Q: What is the target?

A: A glutaredoxin domain-containing protein from flowering plants (Mesangiospermae). The site combines its C-terminal helix and tail with an earlier stretch of helix, loop and strand.

Q: The binder is an antibody Fv, numbered sequentially along each chain.

Target: MALVTALVNERPVVIFSKSSCCMCYTIRTLISSFGANPTVYEVDEHPQGKQIEKELKGLGCKPSVPAVFIGEELIGGANEIMSLHLKGQLVPLLLNANAIWL

Starting binder: VH: EVQLVQSGAEVKKPGESLKISCKGSGYTFTDSSIGWVRQMPGKGLEWMGIINIEYSKIRYSPSFQGQVTISADKSITTAYLQWSSLKASDTAMYYCARARLIDGRGAVDLWGQGTLVTVSS VL: DIVMTQTPLSSPVTLGQPASISCRSSQSLEDDNGNKLLSWLQQRPGQPPRLLIYEGSTRFSGVPDRFSGSGAGTDFTLKISRVEAEDVGVYYCMQLYEIPFTFGGGTKVEIK

Predicted structure:
Amino acid sequence: MALVTALVNERPVVIFSKSSCCMCYTIRTLISSFGANPTVYEVDEHPQGKQIEKELKGLGCKPSVPAVFIGEELIGGANEIMSLHLKGQLVPLLLNANAIWL
Amino acid sequence: EVQLVQSGAEVKKPGESLKISCKGSGYTFTDSSIGWVRQMPGKGLEWMGIINIEYSKIRYSPSFQGQVTISADKSITTAYLQWSSLKASDTAMYYCARARLIDGRGAVDLWGQGTLVTVSS
Amino acid sequence: DIVMTQTPLSSPVTLGQPASISCRSSQSLEDDNGNKLLSWLQQRPGQPPRLLIYEGSTRFSGVPDRFSGSGAGTDFTLKISRVEAEDVGVYYCMQLYEIPFTFGGGTKVEIK
């Protein structure tokens, strides 16, 4: 957990992704559409990517990506983000984390 | 037409309260935020704070935190700036401005005409 | 707070000649997606500000093409290719990168 914790520290939005993942791109694009600037880690290209995936799996991420952190808290993968969006709850989370200003 | 219309000029004494208004029309009020900007006589622009209308989330500049209250009433598409106790140093022009995303990029694209507030003993 | 420094303070220009206004920020105004969170505003005498340029270089609807914005990182420039009488006023840069949003000190453009 120490590596994932360090990577999300002091960052309003962090998305763990893989470079060929279509759903990861969809989630990244959705969050960015509200004016957020997510920090994206491509775990298939990261020097410590195997350790990152291990830690994400230990947090219950299945599949390991996309894994979205808002305000340093794990929100979930694609299903969790889309559910929040459809309920009108995603933008309030981004606002409360100071991930968007407008 | 798309516009922000502010309440009229005010002449006040120190210690009095004041609430000025900014009415948006010609657009969906809840699709944007309203910011407030002070311009002291002969000076530049100072950002005071912003309210996200849809979610009622208010953010203040540290310089104005606790000095003013920002609010809005969605039902009449109006934002407010208010003081509980005015000071002579509050004499300034006050603008409201619309902030929104244009193609995913933030902009302050519409300004009210301004409300002149004069506070003198 | 992000400090915005504008130069020059005053820019007297001959009609039809170019004007150039510089804005420097105390930190980068670029986000990780490459957005440049800087706008340029014009305030004509006795009027509210109006938007000229957002996103560093994108001209707002209805703004004449003689106005152009450029720059990146901490250094941004507004250019007026041929100054007209109606361009007299004070120009401000404004950062939208983080709260509190901050303005440059203004540059007065006037006809000499």
């Amino acid at each position: 957990m120490a590596l994932v914790t360090a990577l999300v520290n002091e960052r309003p939005v962090v998305i763990f992704s893989k470079s060929s993942c279509c759903m990861c791109y969809t989630i990244r694009t959705l969050i960015s559409s509200f004016g957020a600037n997510p920090t994206v880690y491509e775990v298939d290209e990261h020097p410590q990517g195997k350790q990152i995936e291990k830690e994400l799996k230990g947090l219950g991420c299945k599949p390991s990506v996309p894994a979205v952190f808002i305000g340093e808290e794990l929100i979930g993968g694609a299903n969790e983000i889309m559910s929040l969006h459809l309920k009108g709850q995603l933008v309030p989370l981004l606002l409360n984390a100071n991930a968007i200003w407008l | 037409e798309v516009q922000l219309v502010q309440s009229g000029a005010e002449v006040k004494k120190p210690g009095e309260s004041l609430k000025i208004s900014c009415k948006g029309s010609g657009y969906t009020f809840t699709d944007s935020s309203i910011g407030w900007v002070r311009q002291m006589p002969g000076k530049g622009l100072e950002w005071m704070g912003i309210i996200n209308i849809e979610y009622s989330k208010i953010r203040y500049s540290p310089s104005f935190q606790g000095q003013v209250t920002i609010s809005a009433d969605k039902s009449i598409t109006t934002a407010y700036l208010q003081w509980s106790s005015l000071k002579a140093s509050d004499t300034a022009m006050y603008y409201c401005a619309r902030a929104r995303l244009i193609d995913g990029r933030g902009a302050v694209d519409l300004w009210g005409q301004g409300t002149l507030v004069t506070v003198s003993s | 707070d992000i400090v915005m420094t504008q130069t020059p303070l005053s820019s007297p220009v001959t009609l039809g000649q170019p004007a150039s206004i510089s804005c420097r920020s105390s930190q980068s105004l670029e986000d990780d997606n490459g957005n440049k969170l800087l706008s340029w505003l014009q305030q004509r005498p006795g009027q509210p500000p109006r938007l000229l340029i957002y996103e560093g270089s994108t001209r707002f609807s209805g703004v004449p093409d003689r106005f152009s914005g450029s720059g990146a990182g901490t250094d941004f420039t507004l250019k007026i290719s041929r100054v007209e009488a109606e361009d007299v006023g004070v120009y401000y840069c404004m950062q939208l990168y983080e709260i509190p949003f901050t303005f440059g000190g203004g540059t007065k453009v006037e006809i000499k």

How should I read the comparisons?

A: The structures and binding effects, however plausible, are computed rather than measured. Each design modifies the reference, the best so far, beginning with this one. Binder residues are marked heavy or light; all others are the target's.

Q: Heavy Asn52 and heavy Arg59 hydrogen-bond to the backbones of Leu102 and Leu95 respectively, while heavy Lys57 contacts Leu95 and Asn96. Does heavy N52F+K57L+R59F leave binding intact?

A: No, predicted binding is severely impaired. No reliable pose emerges, but replacing these polar groups with hydrocarbon probably sacrifices their hydrogen bonds.

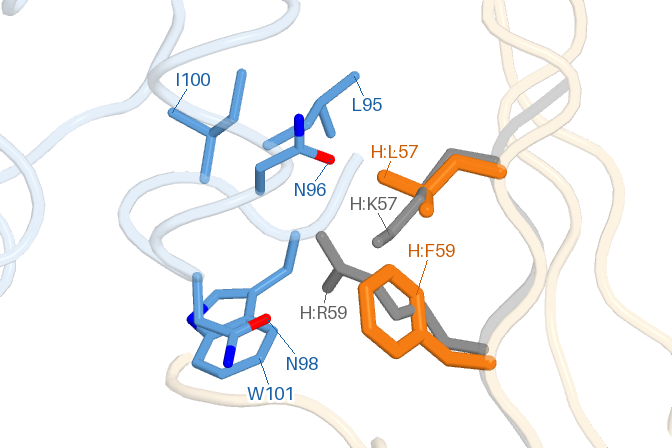
Heavy R59F and K57L overlaid on the reference pose near target Leu95 and Asn96, with old side chains gray, new ones orange and target residues blue. In every panel, a dashed line is a polar contact in that particular model; only those that persist from model to model count as bonds in the text.

Q: Heavy Ser33 hydrogen-bonds to Leu102, heavy Ile50 grazes Trp101 and Leu102, and light Phe101 rests against Trp101. Which way does heavy S33H + heavy I50L + light F101V shift affinity?

A: Sharply downward, the prediction says. Without a trustworthy pose, crowding by histidine and lost packing are only possible explanations.

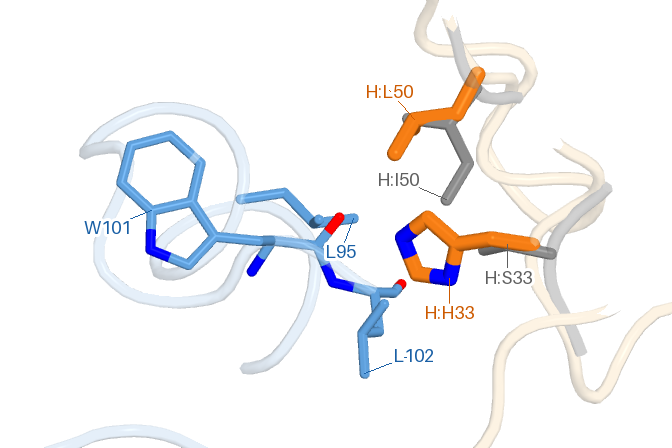
Heavy S33H and I50L overlaid on the reference pose near target Trp101 and Leu102.

Q: Heavy Gly106, in CDR-H3, scarcely reaches Leu102. Does G106I weaken or strengthen the association?

A: Neither, as modelled. Isoleucine and heavy Asn52 now pack against Leu102, apparently adding too little to matter.

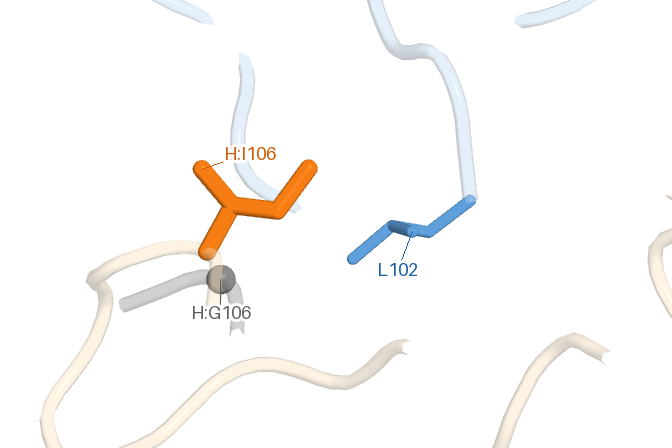
Heavy G106I beside target Leu102.

Q: Light Asp32, in CDR-L1, brushes Pro38 and Thr39. Does D32M preserve binding?

A: Yes, predicted binding is essentially untouched. Methionine lies against the strand at Thr39 and Val40, where ordering its flexible chain may offset the added contact.

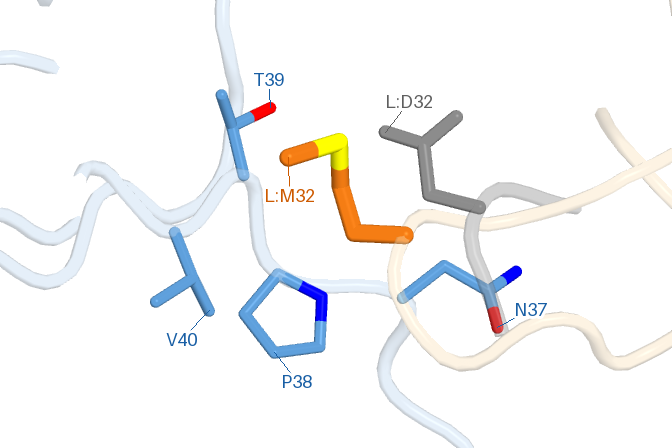
Light D32M near target Pro38, Thr39 and Val40.

Q: Light Asn33 skims Arg28, Ser32, Asn37 and Pro38. Where does N33T move affinity?

A: In neither direction, by prediction. Threonine only grazes Arg28 and Ser32, seemingly exchanging one marginal contact for another.

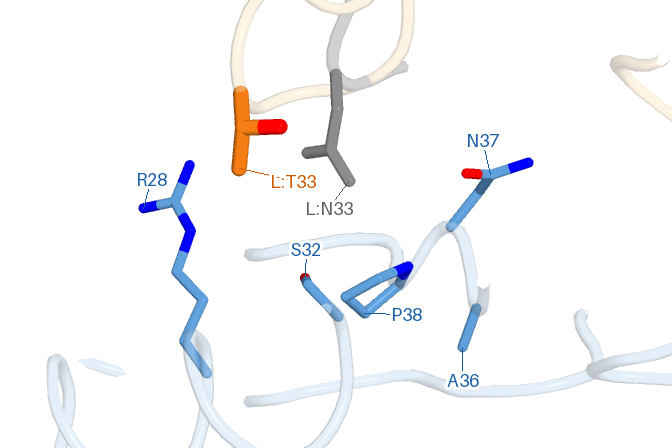
Light N33T near target Arg28 and Ser32.

Q: Heavy Arg59, in CDR-H2, bonds to the Leu95 backbone. Does R59Q loosen or tighten the association?

A: Neither is expected. Glutamine hydrogen-bonds to Asn98 and the Ile100 backbone instead, and neighbouring contacts shift toward Trp101, so gains and losses probably balance.

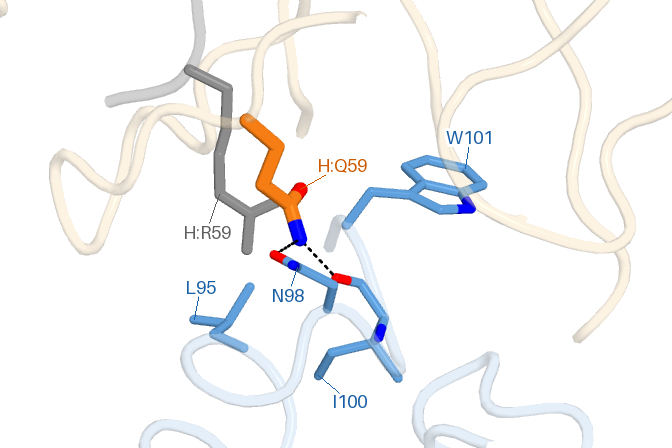
Heavy R59Q near target Leu95, Asn98 and Ile100.

Q: Light Leu37 has no steady contact, while heavy Gly106 and light Asn33 touch only faintly. Does heavy G106I + light N33E + light L37R leave binding intact?

A: Yes, and predicted binding improves greatly, making this design the reference. Heavy Ile106 packs against Gly35 and Leu102, and light Glu33 forms a salt bridge with Arg28. Light Arg37 hydrogen-bonds to Asn37 and the backbones of Gly35 and Ala36. Charge pairing and donors for the loop's carbonyls plausibly help, though this comparison cannot divide the credit.

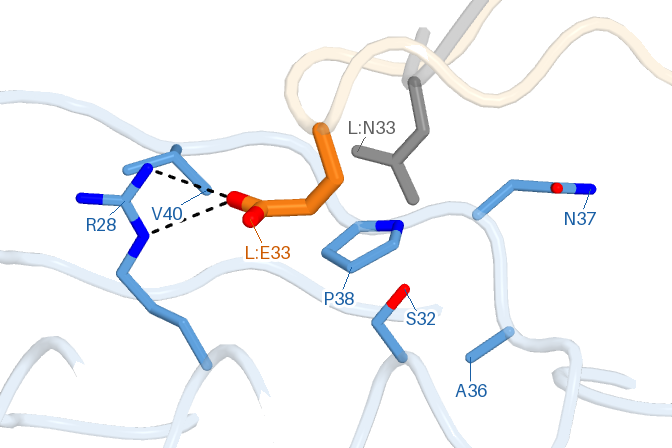
Light N33E near target Arg28, Ser32 and Pro38.

Q: Light Glu33 and light Arg37 hold those contacts, and light Tyr97 now meets Asn37. Which way does light E33D+R37T+Y97N shift affinity?

A: Steeply downward, as computed. Aspartate keeps the salt bridge, but threonine has no stable contact, and light Asn97 bonds through its backbone to Trp101 instead. Releasing the loop around Asn37 is the likely cost.

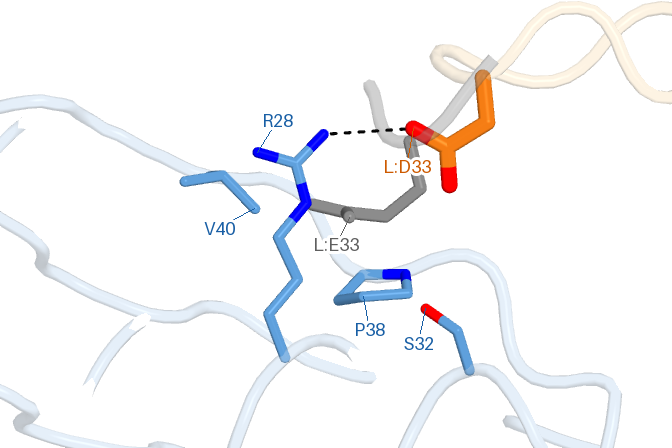
Light E33D near target Arg28 and Pro38.

Q: Light Asp31 lies against Asn37 and Pro38. Does D31N weaken or strengthen the association?

A: It strengthens the modelled association and joins the reference. Asparagine hydrogen-bonds to Asn37 and the Ala36 backbone, although its neighbours lose contacts with Pro38 and Thr39. Its amide can donate to a carbonyl, which aspartate cannot, probably explaining the gain.

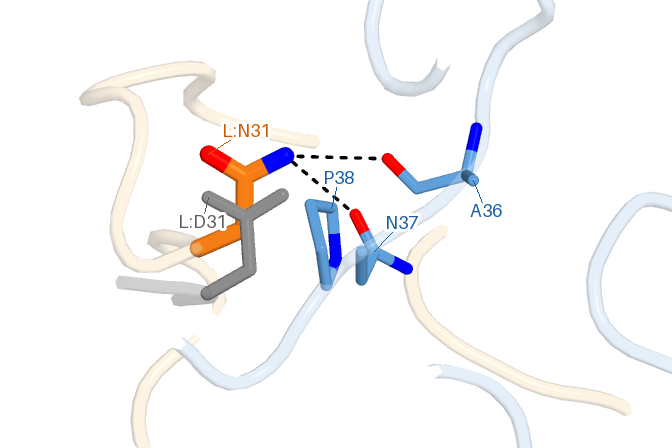
Light D31N beside target Ala36, Asn37 and Pro38.

Q: Heavy Leu101, in CDR-H3, touches Phe34 and Leu102. Does L101F preserve binding?

A: No, predicted binding suffers badly. The ring additionally reaches Ser33 and Gly35, but light Arg37 loses its bond to Gly35. The extra bulk may disturb the fit against this loop.

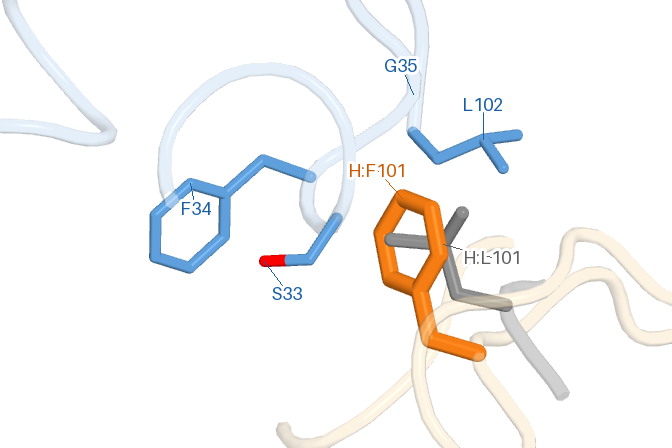
Heavy L101F near target Phe34, Gly35 and Leu102.

Q: Light Arg37 bonds to Gly35, Ala36 and Asn37. Where does R37L alone move affinity?

A: Far downward, by prediction. Leucine merely brushes Asn37, and light Asn31 loses its bond to Ala36. This isolates the arginine, whose long reach and donor groups appear to support the surrounding network.

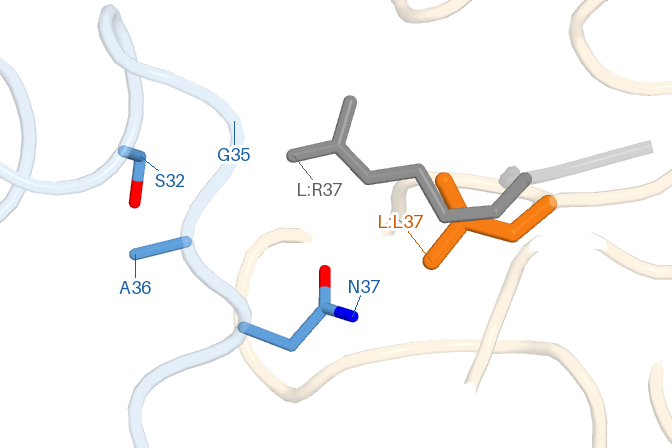
Light R37L near target Gly35, Ala36 and Asn37.

Q: Light Arg37 and light Tyr97 engage that loop, while light Ile99 touches Trp101. Does light R37W+Y97A+I99Y loosen or tighten the association?

A: It loosens the computed association greatly. Light Tyr99 still meets Trp101, but light Trp37 only skims Gly35 and light Ala97 leaves Asn37. Bulk seemingly cannot replace the lost hydrogen bonds.

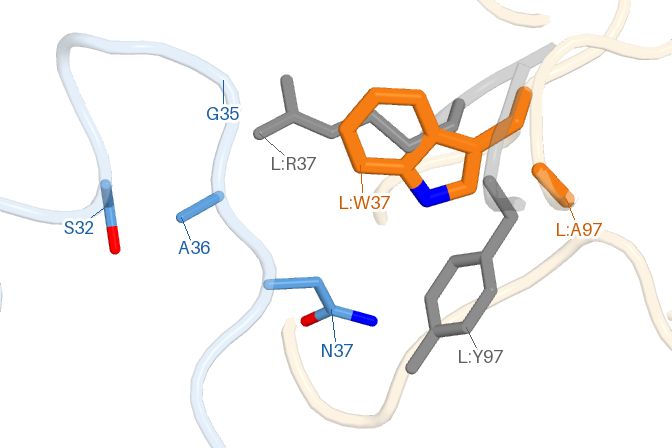
Light R37W and Y97A near target Gly35 and Asn37.

Q: Heavy Ser33 touches Leu102, heavy Tyr55 covers Val91, Pro92 and Leu95, and light Phe101 meets Trp101. Does heavy S33D + heavy Y55F + light F101Y leave binding intact?

A: No, a large loss is predicted. Contact with Val91 and the bond from light Arg37 to Gly35 disappear, yet most packing persists and aspartate gains a bond to Leu102. The contacts explain little; burying a negative charge near the target's C-terminus is one possibility.

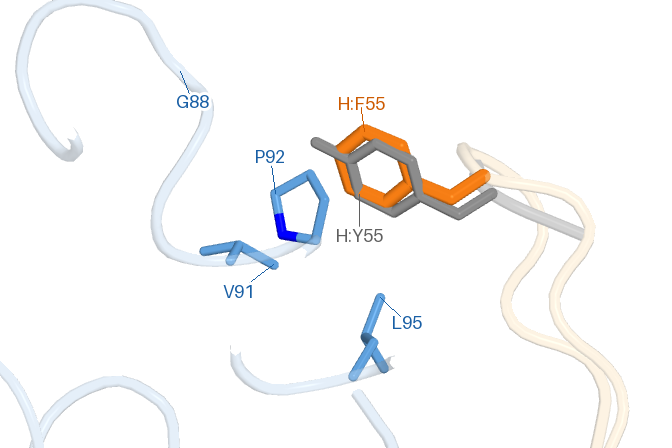
Heavy Y55F near target Val91, Pro92 and Leu95.

Q: Light Phe101, in CDR-L3, rests against Trp101. Which way does F101L shift affinity?

A: Neither way, as modelled. Leucine keeps the contact, and heavy Ile50, heavy Ala99 and heavy Ile106 close around Trp101. That may compensate for the smaller side chain and for light Arg37 losing its Gly35 bond.

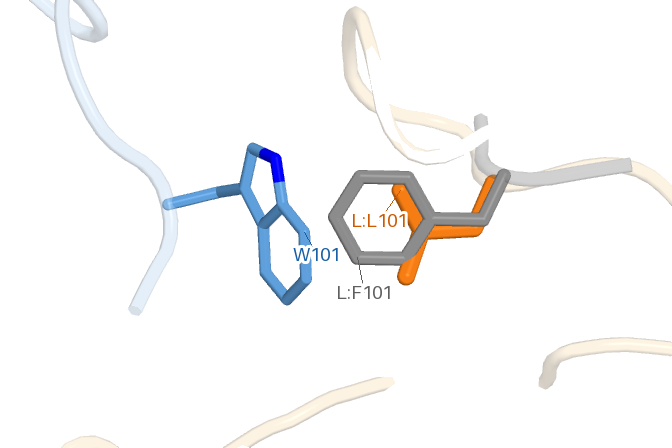
Light F101L beside target Trp101.

Q: Heavy Arg59 now bonds to Leu95, Asn98 and Ile100 and touches Trp101. Heavy Ser33 meets Leu102, and heavy Lys57 grazes Leu95 and Asn96. Does heavy S33W+K57T+R59W weaken or strengthen the association?

A: It weakens the predicted association severely. Both tryptophans contact the tail, but threonine has no steady partner, and the hydrogen bonds from heavy Arg59 and heavy Asn52 vanish. Packing probably cannot repay that loss.

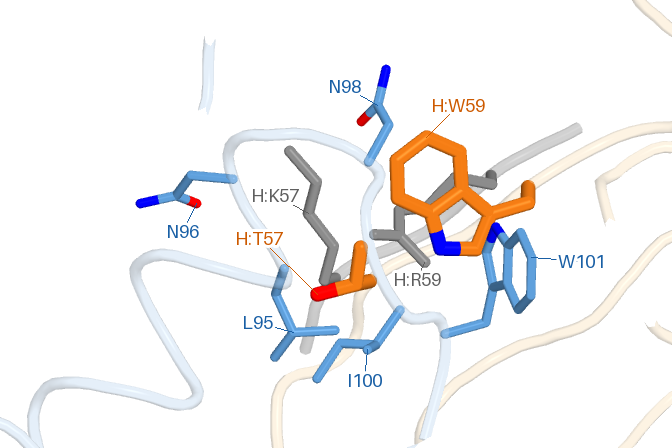
Heavy R59W and K57T near target Leu95, Asn98 and Trp101.

Q: Light Ile99 leans on Trp101. Does I99V preserve binding?

A: Yes, expected binding is about the same. Valine still reaches Trp101, suggesting the missing methyl group is dispensable, and light Arg37 adds a bond to the Ser32 backbone.

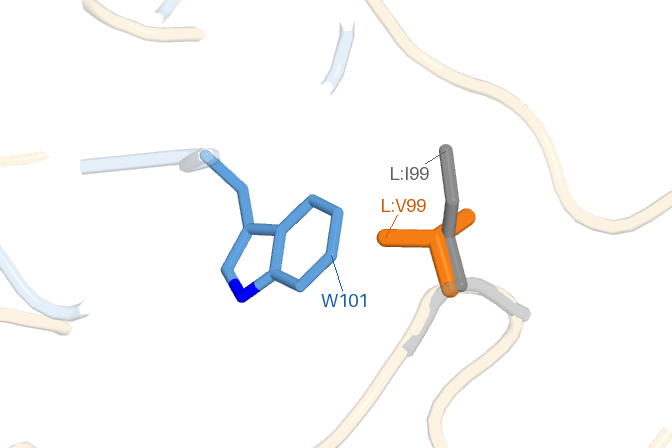
Light I99V beside target Trp101.

Q: Light Asp32 now touches Val40 and bonds to its backbone. Where does D32S move affinity?

A: Computed affinity holds level. Serine keeps the packing without the hydrogen bond, which may be worth little in competition with water.

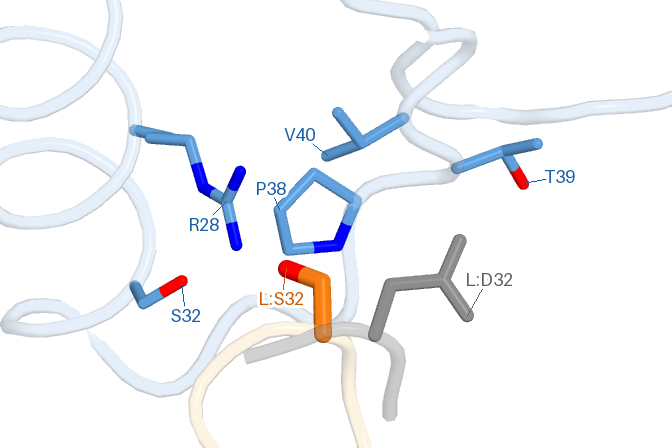
Light D32S near target Thr39 and Val40.

Q: Which design is best overall?

A: The one carrying heavy G106I and light D31N+N33E+L37R. Its predicted binding is far better than the starting binder's, and its interface is confidently modelled.

Final binder: VH: EVQLVQSGAEVKKPGESLKISCKGSGYTFTDSSIGWVRQMPGKGLEWMGIINIEYSKIRYSPSFQGQVTISADKSITTAYLQWSSLKASDTAMYYCARARLIDGRIAVDLWGQGTLVTVSS VL: DIVMTQTPLSSPVTLGQPASISCRSSQSLENDEGNKRLSWLQQRPGQPPRLLIYEGSTRFSGVPDRFSGSGAGTDFTLKISRVEAEDVGVYYCMQLYEIPFTFGGGTKVEIK

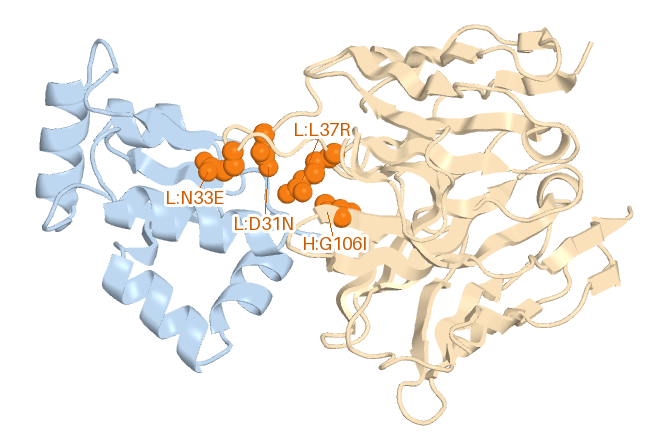
The whole final complex, with the target pale blue, the binder pale orange and side chains that differ from the start as orange spheres.

Q: What does this target want from a binder?

A: The predictions favor hydrogen-bond donors facing the loop from Gly35 to Asn37, especially light Arg37 and also light Asn31, each supported by a single change. Light Tyr97 adjoins them, and acidic light Glu33 pairs with Arg28, though neither contribution is isolated.

Around Trp101 and Leu102, they favor hydrophobic packing from heavy Leu101, heavy Ile106 and light positions 99 and 101, the last two tolerating valine and leucine respectively. Heavy Tyr55 covers the helix, while heavy Asn52 and arginine or glutamine at heavy 59 supply hydrogen bonds. Light 32 is permissive.

The predictions argue against replacing light Arg37 or putting phenylalanine at heavy 101. Less certainly, because those changes come in groups, they disfavor bulk or charge at heavy 33 and aromatics in place of the CDR-H2 donors.